# Fitting a minibinder to the strand edge of an OmpA-like domain

A tyrosine stands at the end of an exposed β-strand in the target, a bacterial OmpA-like domain-containing protein. A helix runs alongside that strand, and together they form the site addressed by an 84-residue minibinder. None of these binders has been made or assayed, so every structure and outcome is a computed prediction.

Target sequence: MMLAAQAVHFDYDSAEVRPTDTVRMELVARYLNAQPTFYLLVEGHCDERGTEQYNLTLGQRRAQSVRDALMKFGISPERVQTISYGEKVPVIASSDEVSYEENRRGEFVVYRPTEATSPAPTPVIVP

Starting binder: NEEEAEALASLLREMFGDDDDGSDQTLVSIEPYPGSSGSPHYDPPRVKVTFEDKNGFTNTYALSERDYRDLKERARRELERLRR

Backbone model:
């Protein structure tokens, strides 16, 4: 799972993919294009500042920004799932700037769909 | 029970159903994740809440068991408040 070491990072309170991470995004996209049966899970994370609810939302926006960037490199969005953990899964559980920088991240997990992830009727919950 | 389930769904839509530009996310599923009992690590249980946005993309939020329990309790209190 070499892609797990290819995390992208975000500025404080931002969901914009940094221009310096574009090479990393292209590498991820090339890997997925070479492995057409693989799917990608993008995990969005935040540092601890802010409420847990706010950070769940920010983490999801970060993961969506990564998915959007991968789409620009030709990855079908159906191959990319997004999940937010908010602040609950830090790399470094410290309150200094280096720790915050490391925790503001999007991580990549490559997987093959299991039988449980085979297409099933989309459940609909009426608002 | 059904009233509590609907109250919980309503809270989740308020928290994560962003519509600042007139779009809504639709709640698709609430799925318990029992965790992984792998030898060197214990991956604790979580609750995965999935929405579908206006573009048809699914977006998942991984709540801790504690956060999910707190939300269920909040939903129950909201129902009792409405009953007087």
């Amino acid at each position: 799972m070499m892609l797990a070491a290819q995390a992208v990072h975000f500025d404080y309170d931002s969901a914009e993919v940094r221009p310096t991470d574009t090479v990393r995004m292209e590498l991820v996209a090339r890997y997925l294009n070479a492995q057409p049966t693989f799917y990608l899970l993008v995990e969005g994370h935040c540092d601890e500042r802010g409420t847990e609810q706010y950070n769940l939302t920010l983490g999801q926006r970060r993961a969506q920004s990564v998915r959007d960037a991968l789409m620009k490199f030709g990855i079908s969005p159906e191959r990319v799932q997004t999940i937010s953990y908010g602040e609950k899964v830090p790399v470094i559980a410290s309150s200094d700037e280096v720790s915050y920088e490391e925790n503001r991240r999007g991580e990549f997990v490559v997987y093959r769909p299991t039988e449980a992830t085979s297409p099933a009727p989309t459940p609909v919950i009426v608002p | 029970n059904e009233e509590e389930a609907e109250a919980l769904a309503s809270l989740l839509r308020e928290m994560f159903g962003d519509d600042d530009d007139g779009s809504d996310q639709t709640l698709v599923s609430i799925e318990p994740y029992p965790g992984s009992s792998g030898s060197p690590h214990y991956d604790p249980p979580r609750v995965k809440v999935t929405f579908e946005d206006k573009n048809g993309f699914t977006n998942t939020y991984a709540l801790s068991e504690r956060d999910y329990r707190d939300l269920k309790e909040r939903a129950r209190r909201e129902l009792e408040r409405l009953r007087r």

In the starting model, the binder's third strand pairs with the target's strand: binder Thr60 and Ala62 make backbone hydrogen bonds with target Thr82 and Ser84, just before the tyrosine, Tyr85. Binder Phe16, Tyr61 and Leu63 gather around Leu56 on the target helix. All substitutions below are in the binder.

## Trial 1

In this binder, Phe16Tyr, Thr58Gln and Ala62Leu are predicted to reduce binding greatly. The variant has no reliable placement on the target. Beforehand, Phe16 touches target Leu56, the backbone of Thr58 bonds to target Arg67, and Ala62 lies against target Ile83 and Tyr85. Leucine may crowd the paired strands, but its effect cannot be separated from the others. The starting design is retained.

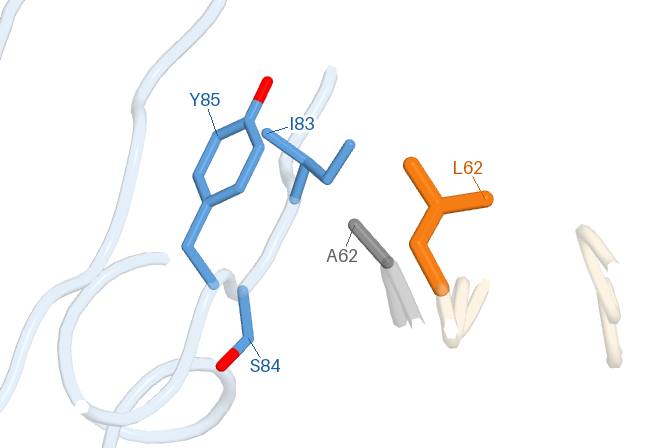
Ala62Leu is overlaid on the earlier pose beside target Ile83, Ser84 and Tyr85, with the old side chain gray, the new one orange and target residues blue. Each close-up shows one of several predicted models, with close polar atoms joined by dashes; the discussion ignores those that don't recur across predictions.

## Trial 2

Judged against the best design so far, the Thr60Leu, Tyr61Ile and Ala62Phe variant has a far looser predicted hold. It yields no trustworthy model of the complex. These consecutive residues normally meet both the target's strand and its helix, at Leu56 and Gln60. Backbone pairing demands a close approach, which a phenyl ring at position 62 could obstruct. The substitutions are dropped.

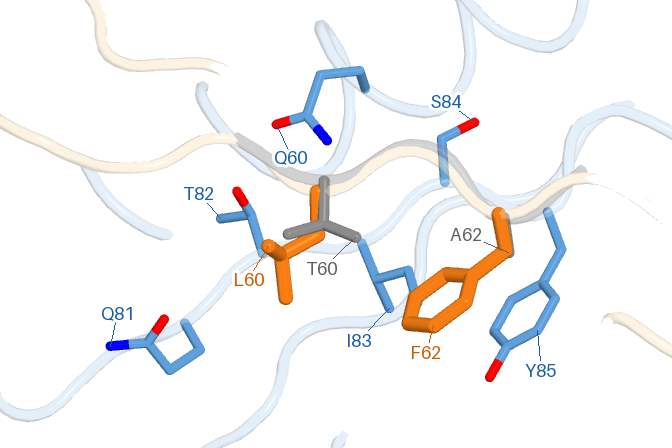
Ala62Phe and Thr60Leu are overlaid on the earlier pose near target Gln60, Thr82, Ile83 and Tyr85.

## Trial 3

With Leu27Phe, Glu52Gln, Tyr61His and Ala62Leu introduced, predicted affinity falls sharply. The binding position is again unresolved. Binder Leu27 and Glu52 have no regular target contact to lose, whereas histidine at 61 would offer target Leu56 a smaller, more polar ring. The recurrence of an enlarged residue 62 is suggestive, though not proof. The starting design stays.

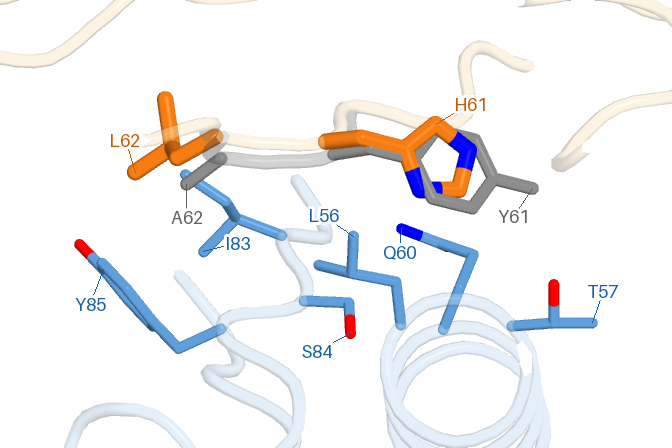
Ala62Leu and Tyr61His are overlaid on the earlier pose with target Leu56, Gln60, Ile83 and Tyr85.

## Trial 4

The variant carrying Phe16Trp, Thr26Asp, Val28Ala and Arg46Glu is classed as roughly affinity-preserving in the model. Trp16 keeps the contact with target Leu56 and adds a hydrogen bond to target Thr57, so a larger ring evidently fits here. Glu46 gives up arginine's contact with target Tyr85, which binder Tyr33 and Pro45 now engage. Asp26 makes no lasting contact, and Ala28 only grazes the target's tail. Gains and losses may cancel, and nothing is carried forward.

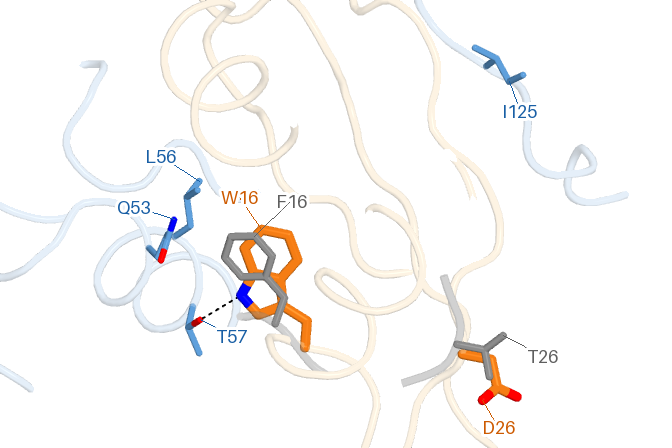
Phe16Trp and Thr26Asp are shown with target Gln53, Leu56, Thr57 and Ile125.

## Trial 5

In this binder, Lys48Ile, Phe57Trp and Ala62Tyr bring a large predicted loss of binding. No dependable pose emerges. Originally, Lys48 rests against target Ile83, and Phe57 against target Arg67, Met71 and Pro77. Added bulk at both ends of the binder's third strand may prevent it from seating. The variant is set aside.

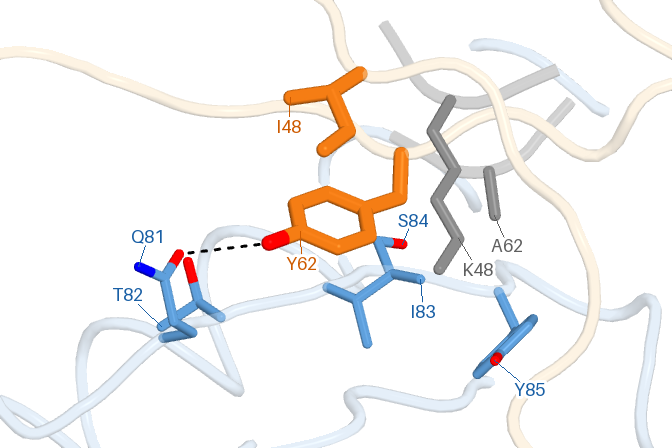
Ala62Tyr and Lys48Ile are shown along the target segment from Gln81 to Tyr85.

## Trial 6

Against the best design so far, the Arg13Gln, Val28Ile, Lys48Pro and Tyr61Leu variant has a modelled hold that is neither clearly firmer nor looser. Leu61 meets target Leu56 and Gln60 as tyrosine does, suggesting that an aromatic ring is not essential. Pro48 leaves target Ile83, and positions 13 and 28 remain out of contact. Elsewhere, binder Gln25 gains a hydrogen bond to target Gln60 while binder Thr60 loses one. The starting design still stands.

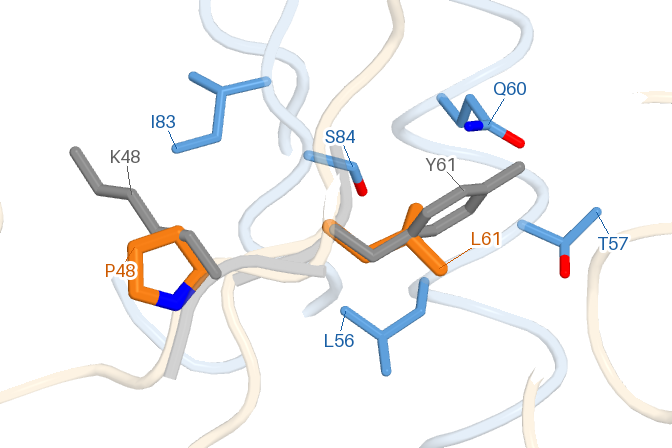
Tyr61Leu and Lys48Pro are shown with target Leu56, Gln60 and Ile83.

## Trial 7

With Asp43His, Thr60Ile and Lys72Gln introduced, computed affinity rises. Only position 60 touches the target. Isoleucine preserves threonine's backbone bonds to target Gln60, Thr82 and Ser84, and its contact with target Ile83. Both side chains are β-branched and suit a strand, but isoleucine offers Ile83 a wholly nonpolar partner, a plausible source of the gain.

The pose also shifts: binder Arg46 bonds to the backbone of target Lys88, and binder Lys48 leaves target Ile83. No substitution can take sole credit, and all three enter the best design so far.

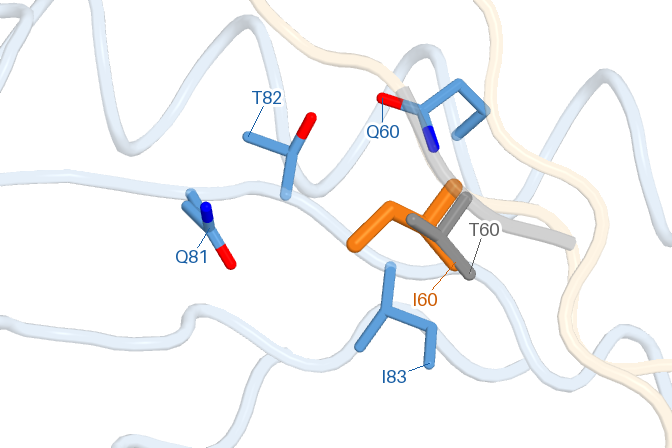
Thr60Ile is shown with target Gln60, Gln81, Thr82 and Ile83.

## Trial 8

The Phe16Val, Asp53Ser and Leu63Arg variant is predicted to be strongly affinity-lowering. Its position on the target is uncertain. Phe16 and Leu63 both cover target Leu56; valine shortens one partner, and arginine puts a charge on the other. Disruption of this hydrophobic cluster is a reasonable explanation, although binder Asp53 also has a faint contact with target Arg67. The trial 7 design is kept.

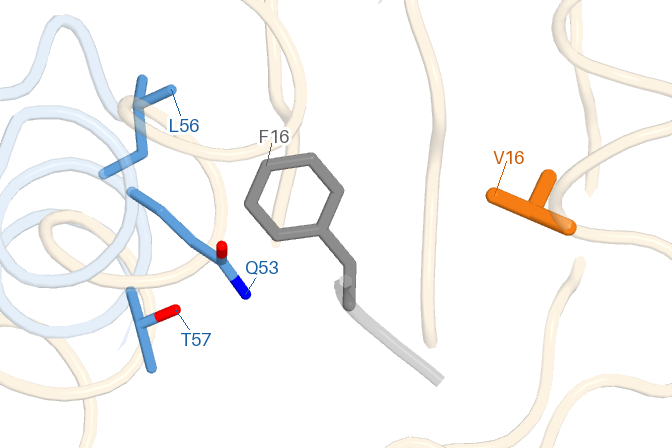
Phe16Val is overlaid on the earlier pose near target Gln53, Leu56 and Thr57.

## Trial 9

In this binder, Asn59Gln and Ser64Asp reduce predicted binding. Asn59 hydrogen-bonds to target Gln64, Arg67 and Thr82, linking helix and strand. Glutamine keeps only the bond to Gln64, perhaps because its extra methylene carries the amide too far. Asp64 forms a new salt bridge with target Lys88, as does binder Asp67, yet these apparently fail to compensate. Neither substitution is adopted.

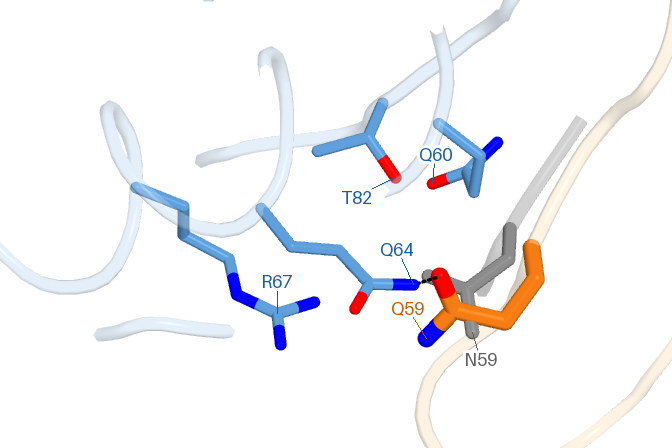
Asn59Gln is shown among target Gln60, Gln64, Arg67 and Thr82.

## Trial 10

Compared with the best design so far, the Glu6Asp, Ile30Val and Asn59Asp variant is expected to hold the target more loosely. Positions 6 and 30 make no regular contact. Aspartate matches asparagine's length but lacks its hydrogen-bond donor, and it too loses the bonds to target Arg67 and Thr82. Binder Asp20 gains a salt bridge with target Arg61. Taken with trial 9, the result suggests that position 59 needs both a short reach and an amide. Asn59 stays, and the trial 7 design with it.

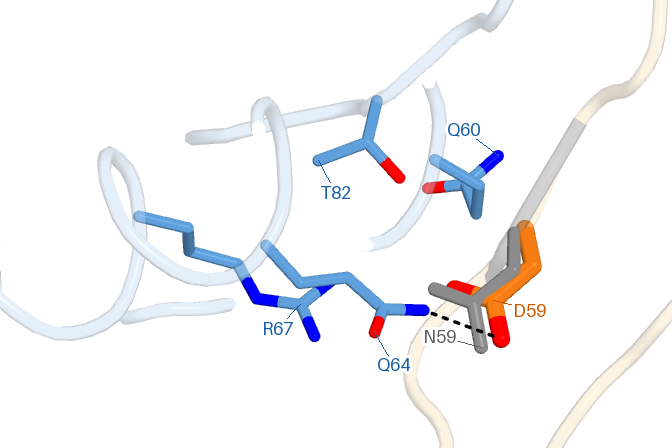
Asn59Asp is shown among target Gln60, Gln64, Arg67 and Thr82.

## Trial 11

With Gly38Pro, Pro40Arg, Tyr42His and Arg46Phe introduced, predicted affinity increases. Phe46 trades arginine's hydrogen bond to the target Lys88 backbone for contact with target Tyr85, Lys88 and Val89, whose ring and aliphatic carbons suit a phenyl group. Where Pro40 has no partner, Arg40 forms salt bridges with target Glu43 and Glu107, despite the like charge of target Arg105 nearby.

Pro38 and His42 stay out of contact, while the pose shifts and binder Ser39 meets target Val109. Either the new packing or the charge pairing could drive the gain. All four substitutions are carried forward.

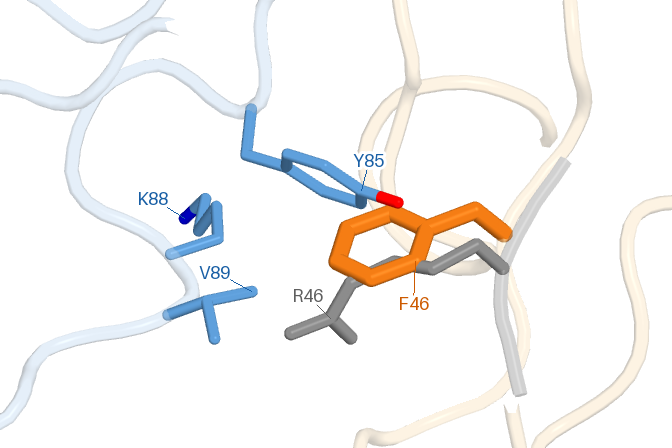
Arg46Phe is shown against target Tyr85, Lys88 and Val89.

## Trial 12

The variant with Pro38Trp, Lys48Leu, Phe57Lys and Ala62Tyr is classed as strongly affinity-lowering by prediction. It has no convincing bound arrangement. Positions 38 and 48 have no steady contact to give up, but lysine at 57 would bring a positive charge toward target Arg67, and tyrosine again enlarges position 62 beside target Ile83 and Tyr85. The trial 11 design remains the best so far.

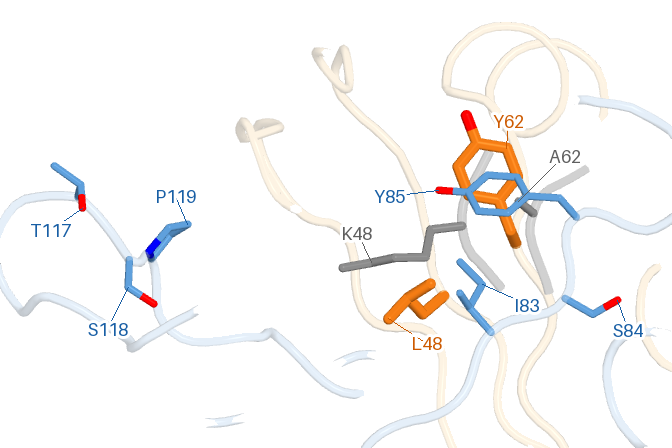
Ala62Tyr and Lys48Leu are shown with target Ile83, Ser84, Tyr85 and the segment from Thr117 to Pro119.

## Trial 13

In this binder, Phe57Met and Asp67Leu boost predicted binding. Binder Asp67 sits near target Glu52, an unfavorable pairing of negative charges. Leucine removes that charge and lies against the glutamate, while binder Ser64 gains hydrogen bonding to it. Met57 retains phenylalanine's contacts with target Arg67 and Pro77 but loses target Met71, and a few other contacts lapse, including that of binder Ser39 with target Val109. Relief of repulsion is the likelier explanation, though neither substitution is tried alone. Both are kept.

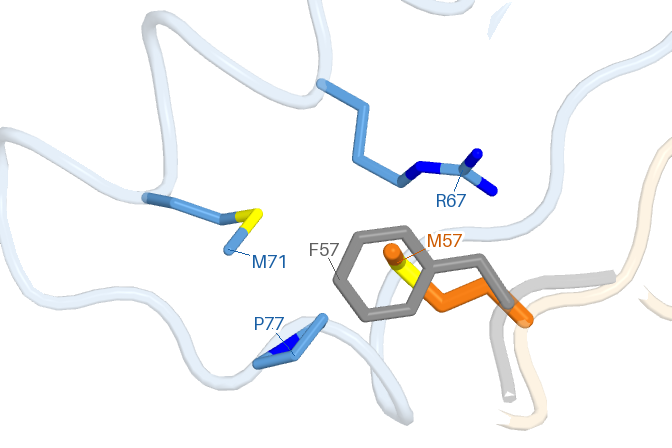
Phe57Met is shown with target Arg67, Met71 and Pro77.

## Trial 14

Judged against the best design so far, the Met15Glu, Ile30Val and Thr58Arg variant has about the same predicted hold. Glu15 only brushes target Gln53, which methionine contacts more fully, and Val30 loses a faint contact with target Val124. In a shifted pose, Arg58 keeps a backbone hydrogen bond to target Thr82 but loses threonine's contacts with target Arg67 and Gln81. The contacts do not explain why these losses cost so little. The trial 13 design is retained.

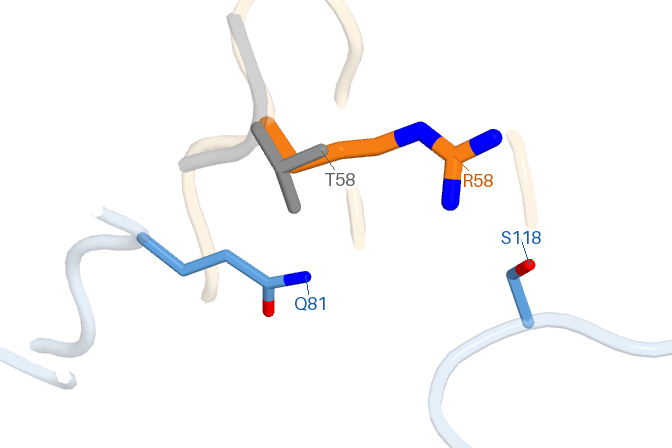
Thr58Arg is shown with target Gln81 and Ser118.

## Trial 15

With Val28Ile and Ile30Val introduced, computed affinity holds roughly steady. Both positions lose their glancing contacts with the target's proline-rich tail, between Pro119 and Val124, which suggests that these contribute little. Binder Asp53 gains a salt bridge with target Arg67, while binder Lys48 leaves target Ile83. Neither substitution is kept.

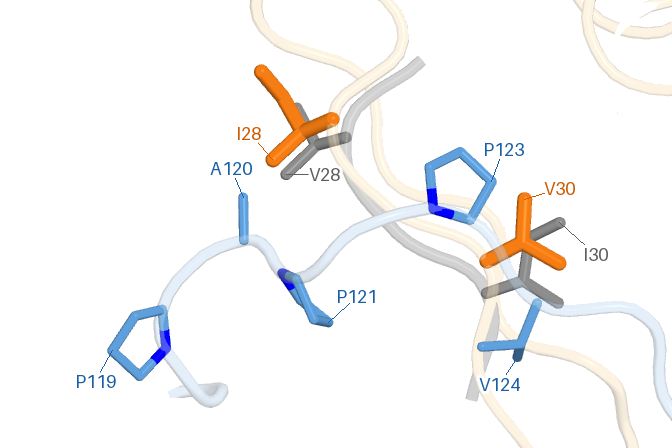
Val28Ile and Ile30Val are shown beside target Pro119, Ala120, Pro121, Pro123 and Val124.

## Trial 16

The Met15Glu, Thr26Arg and Gly35Pro variant is predicted to be roughly affinity-preserving. Glu15 again makes only light contact with target Gln53 and Thr57, and binder Leu67 now reaches target Gln53. Positions 26 and 35 have no steady target partner before or after. Methionine thus seems dispensable at position 15, and the best design so far is unchanged.

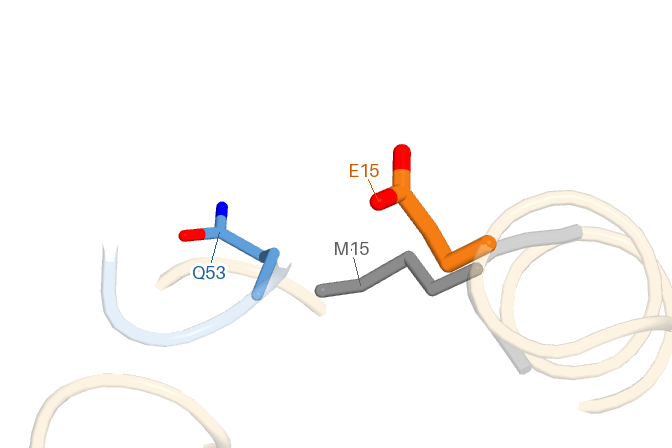
Met15Glu is shown beside target Gln53.

## What the target asks of a binder

The best design overall comes from trial 13 and combines the substitutions of trials 7, 11 and 13. Its predicted binding is far better than the starting design's, and its interface is modelled with confidence.

Final binder: NEEEAEALASLLREMFGDDDDGSDQTLVSIEPYPGSSPSRHHHPPFVKVTFEDKNGMTNIYALSERLYRDLQERARRELERLRR

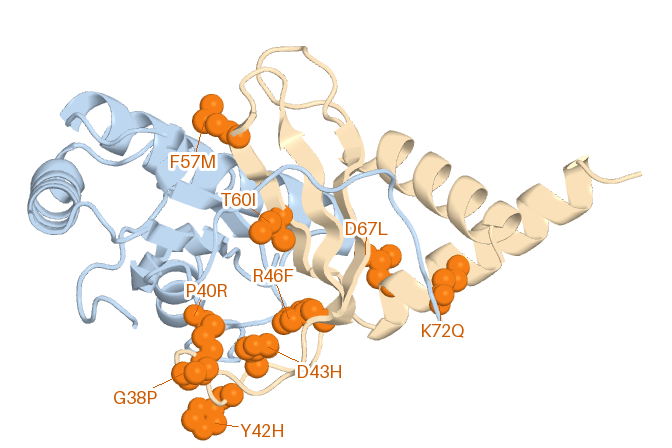
The whole final complex is shown with the target pale blue, the binder pale orange and side chains that differ from the start as orange spheres.

The predictions favor a binder strand, residues 58 to 62, paired with target Thr82 and Ser84. Within it they favor asparagine at 59, bridging target Gln64, Arg67 and Thr82, isoleucine at 60 against target Ile83, and alanine at 62. Every variant that enlarges Ala62 fares far worse, although each carries other substitutions too.

Around this strand, the models favor hydrophobic cover for target Leu56 from binder positions 16, 61 and 63, with tryptophan tolerated at 16 and leucine at 61. The favored combinations also place phenylalanine at 46 against target Tyr85, Lys88 and Val89, arginine at 40 near target Glu107, methionine at 57 against target Arg67 and Pro77, and leucine at 67 beside target Glu52. Binder positions 15, 28 and 30 appear permissive. The predictions argue against bulk at 62, glutamine or aspartate at 59, shrinking or charging the cluster around target Leu56, and an acidic side chain at 67 facing target Glu52.